The target is an ABM domain-containing protein from Pseudomonadota.

Target sequence: MQKLSIIRFKPKPECFDEFVAGITAFNGSKHRIFHLMRSGDELHAIVIRNSEILTQDAADGVNWLDGQRHLLQEFDAINRHTIALSGDLIHSTIE

Starting minibinder: LSKEKLKRKLSKKEEEEARRLFKKIVPFLQEKEKKGLYKEGAEIFIKILKEIMEKFPNKKVAKKFYRLFERFQIFGVARESLWDQ

A model of the two together, with the target as the first chain:
Amino acid sequence: MQKLSIIRFKPKPECFDEFVAGITAFNGSKHRIFHLMRSGDELHAIVIRNSEILTQDAADGVNWLDGQRHLLQEFDAINRHTIALSGDLIHSTIE
Amino acid sequence: LSKEKLKRKLSKKEEEEARRLFKKIVPFLQEKEKKGLYKEGAEIFIKILKEIMEKFPNKKVAKKFYRLFERFQIFGVARESLWDQ
Repeated sequence: MQKLSIIRFKPKPECFDEFVAGITAFNGSKHRIFHLMRSGDELHAIVIRNSEILTQDAADGVNWLDGQRHLLQEFDAINRHTIALSGDLIHSTIE
Repeated sequence: LSKEKLKRKLSKKEEEEARRLFKKIVPFLQEKEKKGLYKEGAEIFIKILKEIMEKFPNKKVAKKFYRLFERFQIFGVARESLWDQ
């Protein structure tokens, strides 16, 4: 089973390119699909992941994010540096 | 969340109560995942997180609950073992 996630980030303007480079370099799972979209001052990652490796992938991702928080603005005090939506992938035309 | 409140040292009893609450939240999030209700689960957890931080204003406890929240929101996964990590 695969999951699709949309993760919103708000990089500091002066750090936008550095964050893009970092998240691009971090994307190391050969079993997931990874897209980046810029919308104004936000960066949105669209990721499709296999559920079988998801627990390890989640641990690695949050640990990596901890090292990147200095490049990001907070959305608010509770969400902090990410606003995300995950769901079960029920159909895709991407192979 | 206030930085001064998050520096308060918790008693052993308070830390154990926080751990028990953490373990109760995991099955709640897993039930939301099973039903495909990821957005609803995250929204409810945000409200619970506010209450947790008022009741247990401690940096280590806050980190554990924020990491549980982030893993669920970003990856749709909740695990009890995260408390011990």

All structures and outcomes here are computed predictions, plausible but unconfirmed by measurement.

In the starting binder, Y38 lies against target K3, S86, G87 and D88 and hydrogen-bonds to D88, while Y66 touches target I78 and R80. What do Y38L and Y66F do? The modelled interface deteriorates sharply, leaving no reliable pose. Both substitutions remove a hydroxyl, and leucine also gives up the ring. Losing the bond to D88 may matter, but the two effects cannot be separated.

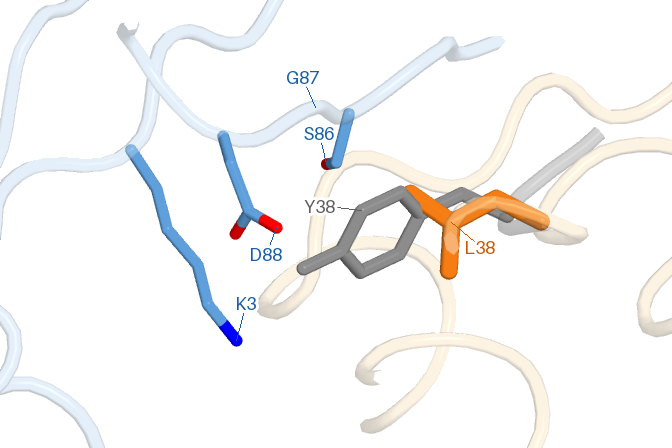
Y38L is overlaid on the earlier pose near target K3, S86, G87 and D88, with the old side chain gray, the new one orange and the target blue. Only one of the repeated predictions is pictured each time, with dashes for its possible hydrogen bonds; the discussion ignores those that don't recur across predictions.

Binder E33 forms a salt bridge with target K3, and binder R67 touches target V62, hydrogen-bonds to N63 and pairs with D66. How does the starting design take E33L and R67Y? Its modelled interface deteriorates greatly, and the binder cannot be placed with confidence. Neither new residue is charged, so the loss of one or both salt bridges is a plausible cause.

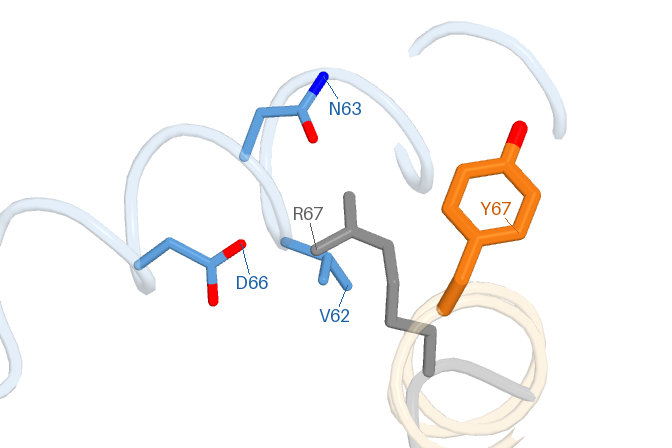
R67Y is overlaid on the earlier pose beside target V62, N63 and D66.

In the loop after the binder's fourth helix, the G76 backbone hydrogen-bonds to target K3, and R79 rests on target T55. What follows from G76N and R79H? The modelled interface deteriorates severely, with no dependable arrangement. Glycine may allow a close approach or backbone shape that asparagine cannot, though the shorter histidine could also contribute.

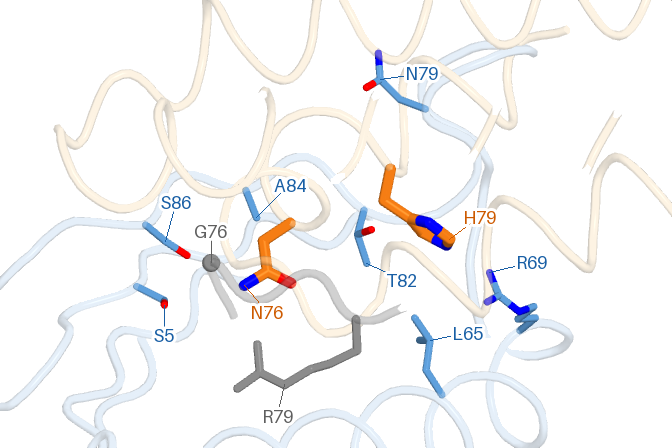
G76N and R79H are overlaid on the earlier pose, with target S5, L65, R69 and S86 among the residues drawn.

Binder I46, in the third helix, touches target I78, while binder A62, in the fourth, has no lasting target contact. What happens with I46K and A62L? The modelled interface improves greatly, making this the best design so far. K46 still touches I78, binder M53 joins it, and binder Q73 and G76 gain backbone hydrogen bonds to target S86. Lysine's long hydrocarbon stem can cover an isoleucine, and leucine may adjust how the binder's helices sit, but neither substitution can be credited alone.

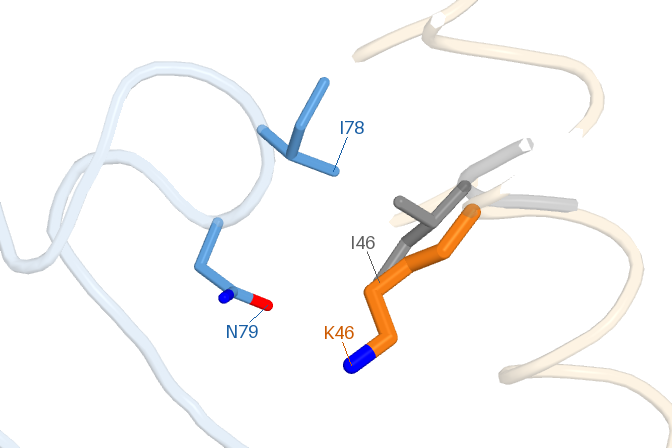
I46K is shown beside target I78 and N79.

With K46 and L62 carried forward, binder I74 touches target I7, T82 and A84, and its backbone hydrogen-bonds to S5, R49 and S86. The binder's G76 backbone bonds to target K3 and S86. What about I74A with G76P? The modelled interface deteriorates sharply, and no trustworthy pose emerges. Alanine offers less nonpolar surface, while proline restricts the backbone and lacks an amide hydrogen, so either could upset this network.

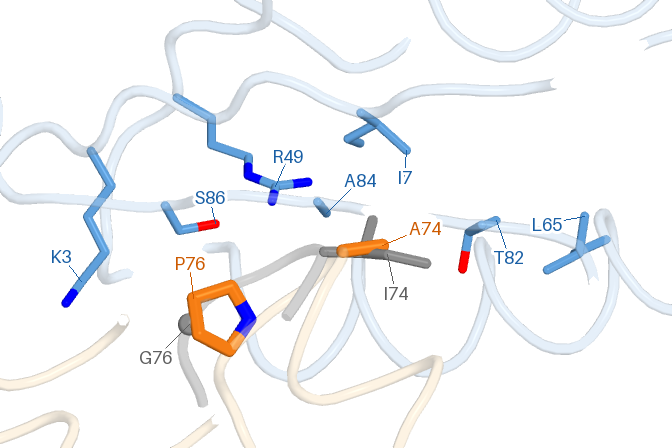
I74A and G76P are shown with target K3, I7, R49, T82, A84 and S86.

Binder E33 pairs with target K3, and binder E70 bridges to target R69 and R80 while lying near the like-charged D66. Where do E33D and E70Y lead? To a large deterioration of the modelled interface, with the binder's placement uncertain. Aspartate keeps the charge but may be too short to reach K3, though the tyrosine's share is unknown.

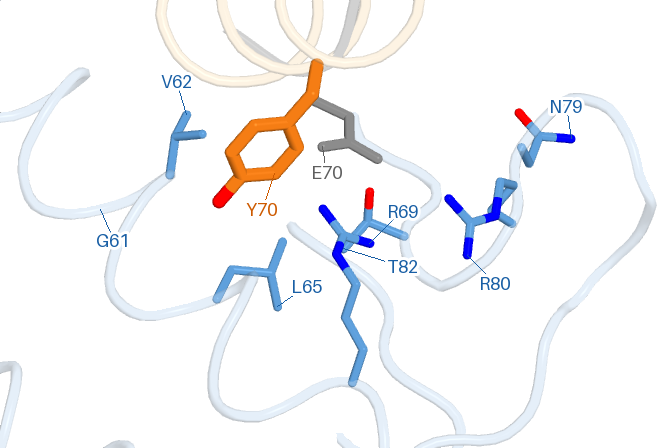
E70Y is shown among target V62, R69, N79 and R80.

What if E33F replaces the binder's partner for target K3, and R67M replaces the arginine that meets target V62, N63 and D66? The modelled interface deteriorates heavily, yielding no credible pose. Neither nonpolar side chain can form a salt bridge. Since every trial altering E33 has so far fared badly, suspicion falls on that position.

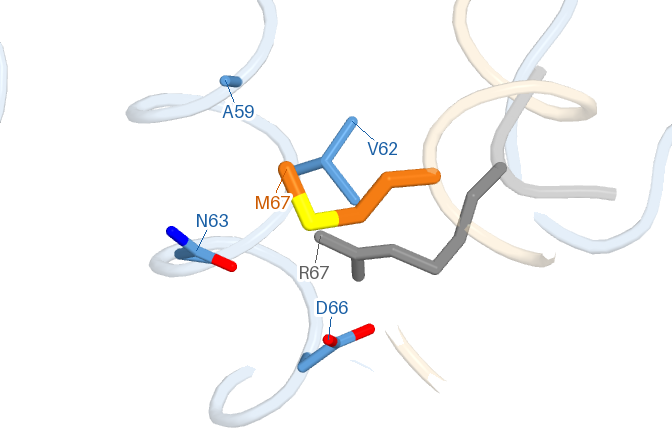
R67M is shown near target A59, V62, N63 and D66.

Binder R20, in the second helix, makes no regular target contact, while R71, in the fourth, lies on target A58, A59 and V62. How do R20E and R71A fare? The modelled interface improves, and both substitutions join the best design so far. A71 only grazes A58 and V62, but binder K63 now pairs with target D66 and binder L82 reaches target A59. Removing a bulky charge from this nonpolar patch may let the binder settle, although R20E could also help.

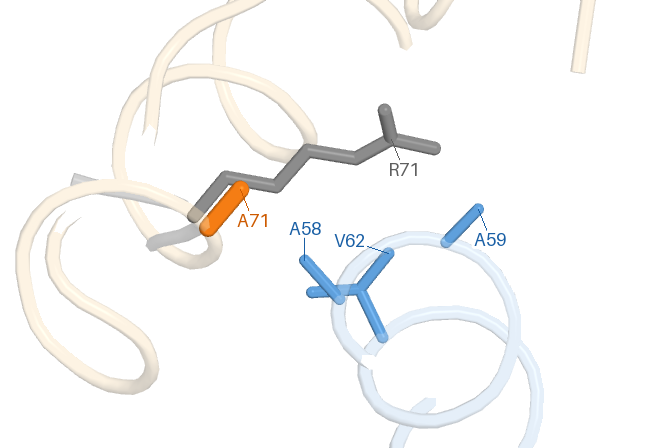
R71A is shown against target A58, A59 and V62.

In this design, binder F75 fits against target R49, D57, A58 and G61, and binder E33 still pairs with target K3. What comes of E33F with F75K? The modelled interface deteriorates greatly. F33 merely brushes K3, K75 hydrogen-bonds to the backbone of D57, and salt bridges to target D66 and R80 disappear. The new contacts probably cannot repay the loss of both the ring's packing and the charge pair with K3.

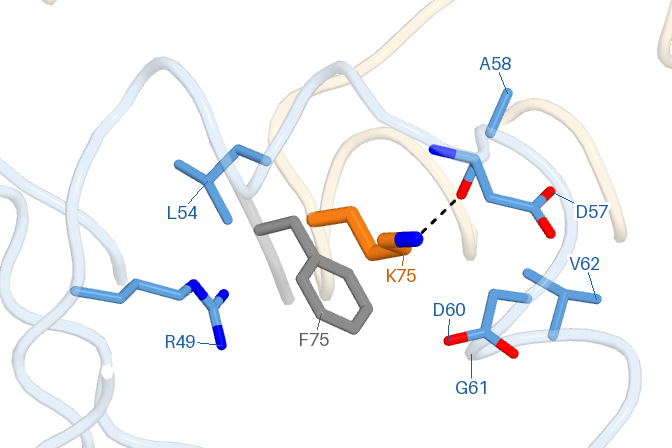
F75K is shown with target R49, L54, D57, A58 and G61.

Binder R67 now touches target V62 and bonds to N63, while binder E70 bridges to target R69 and R80. What is the effect of R67K and E70Y? The modelled interface holds about level, and neither is kept. K67 retains the bond to N63, and Y70 touches V62 and hydrogen-bonds to target R80 and the backbone of N79. These contacts may offset the lost bridges, which also points toward E33D as the trouble in the earlier pairing with E70Y.

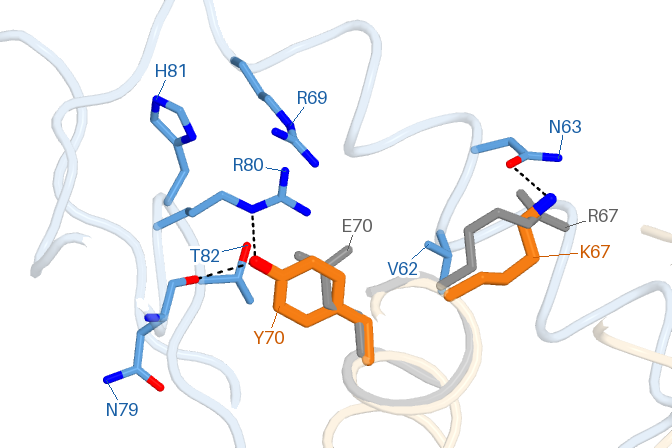
E70Y and R67K are shown with target V62, N63, R69, N79 and R80.

The side chain of binder I74 meets target I7 and T82, and its neighbor F75 meets target R49, D57, A58 and G61. How does the design respond to I74R and F75M? A steep deterioration of the modelled interface results. R74 keeps the backbone bonds and touches target I7, L65, T82 and A84, but brings positive charge near target R69. M75 touches only target L54 and A58. Repulsion, the missing ring or both may be responsible.

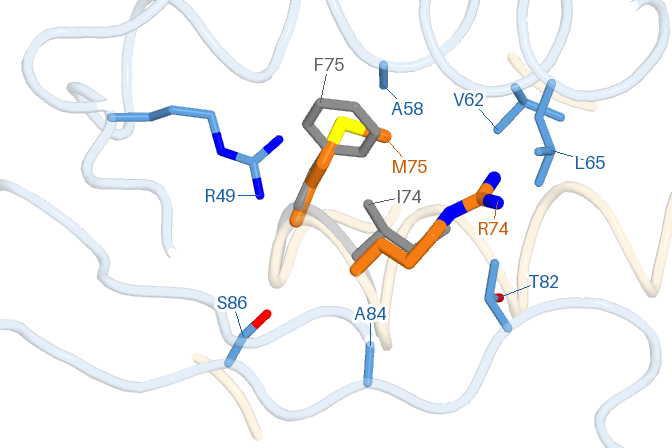
I74R and F75M are shown with target R49, A58, L65, T82 and A84.

Binder F72 only skims target S86, whereas F75 sits against target R49 and the helix bearing A58. What do F72I and F75H bring? The modelled interface deteriorates sharply. I72 has no persistent target contact, and H75 hydrogen-bonds to R49 and touches A58 but no longer meets target D57 or G61. The smaller, more polar ring may fill this site poorly, though F72I could also disturb the binder's own packing.

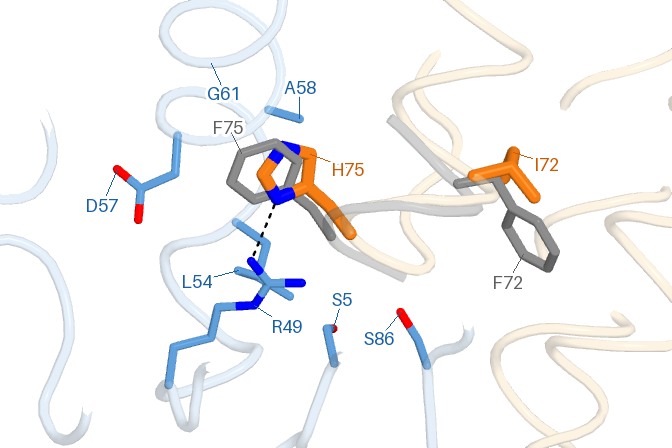
F75H and F72I are shown with target R49, D57, A58, G61 and S86.

Suppose R67Y replaces the binder arginine at target V62 and N63, and I74L the isoleucine at target I7 and T82. What changes? The modelled interface is essentially unchanged, so the best design so far stands. Y67 touches V62 and hydrogen-bonds to target N63 and D66. L74 touches target I7 and A84 and keeps backbone bonds to S5 and R49. Each seems to do a similar job to its predecessor, suggesting that E33L was the costlier half of the earlier pairing with R67Y.

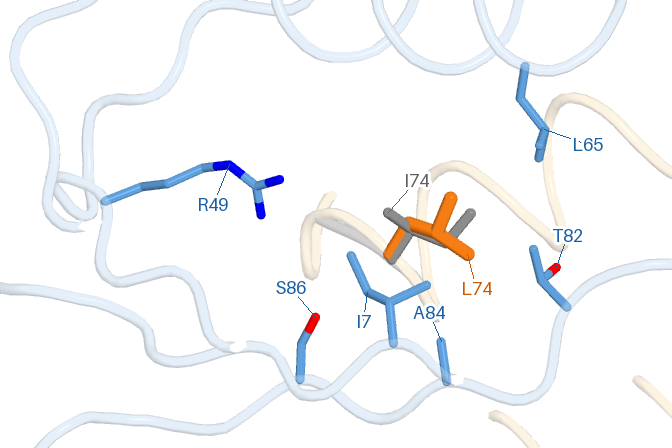
I74L is shown among target I7, R49, T82, A84 and S86.

Binder K50 rests on target I78, and binder A71 lightly contacts target A58 and V62. Does anything shift with K50W and A71V? The modelled interface stays roughly even, and the pair is not carried forward. W50 still touches I78 and V71 meets A58. Contacts with target I53 appear while others, including the salt bridge to target D66, vanish, so gains and losses may cancel.

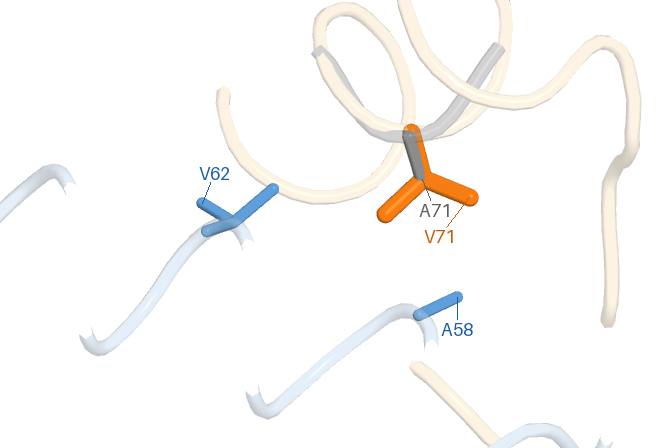
A71V is shown beside target A58 and V62.

Binder Y38 covers target S86, G87 and D88 and hydrogen-bonds to D88, while binder R79 touches and bonds to target T55. What results from Y38I and R79K? The modelled interface deteriorates. I38 touches target K3 and S86, and K79 stays on T55, but both hydrogen bonds are gone. Their loss is a likely cause, though their shares are unknown.

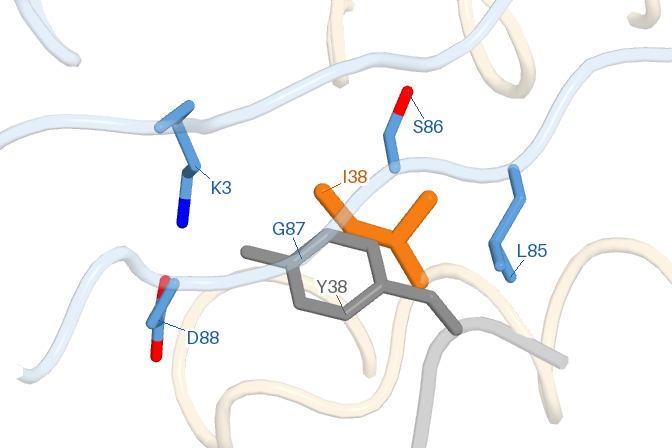
I38 replaces Y38 (Y38I) near target K3, L85, S86, G87 and D88.

How do Y38K and F75Q play out, replacing the binder tyrosine bonded to target D88 and the phenylalanine lying against target R49 and A58? The modelled interface deteriorates severely, and no pose is certain enough to read contacts from. Flexible polar side chains probably cannot supply the broad packing surfaces of the two rings.

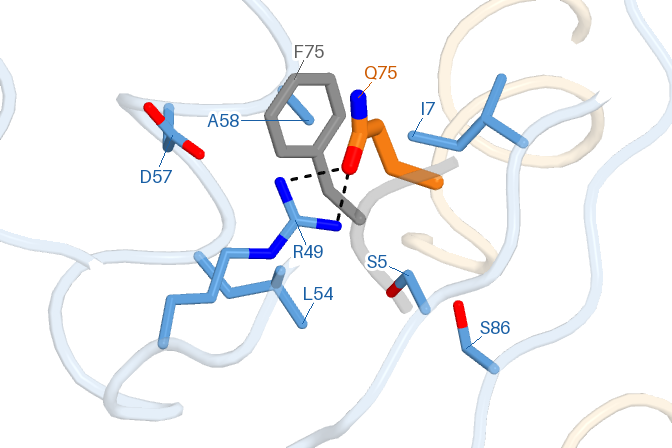
F75Q is shown with target R49, L54, D57 and A58.

The best design overall carries R20E, I46K, A62L and R71A. Its modelled interface is greatly improved over the start and is predicted with confidence.

Final sequence: LSKEKLKRKLSKKEEEEARELFKKIVPFLQEKEKKGLYKEGAEIFKKILKEIMEKFPNKKVLKKFYRLFEAFQIFGVARESLWDQ

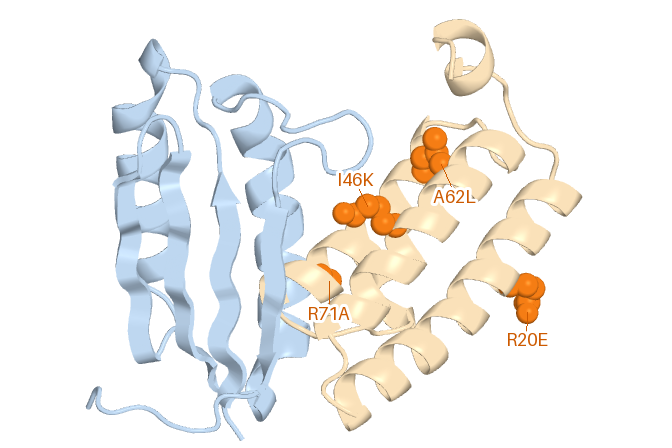
The final complex is shown with the target pale blue, the binder pale orange and the side chains that differ from the start as orange spheres.

The predictions favor a binder whose backbone at Q73, I74 and G76 hydrogen-bonds to the target's strands at K3, S5, R49 and S86. Position 74 suits a branched nonpolar side chain, isoleucine or leucine, against target I7, with phenylalanine next at 75 and glycine at 76. They also favor glutamate at binder 33 for target K3 and tyrosine at binder 38 for target D88. Because substitutions come in pairs, each preference is an inference.

Binder positions 67 and 70 appear more tolerant, accepting alternatives that keep polar contacts around target N63 and R80. Alanine or valine suits binder 71 beside target A58, and long side chains at binder 46, 50 and 53 cover target I78, with leucine at 62 and glutamate at 20 possibly helping indirectly. On the binder, the predictions argue against shortening or neutralizing E33, replacing Y38 or F75, putting alanine or a positive charge at 74, and crowding or stiffening G76.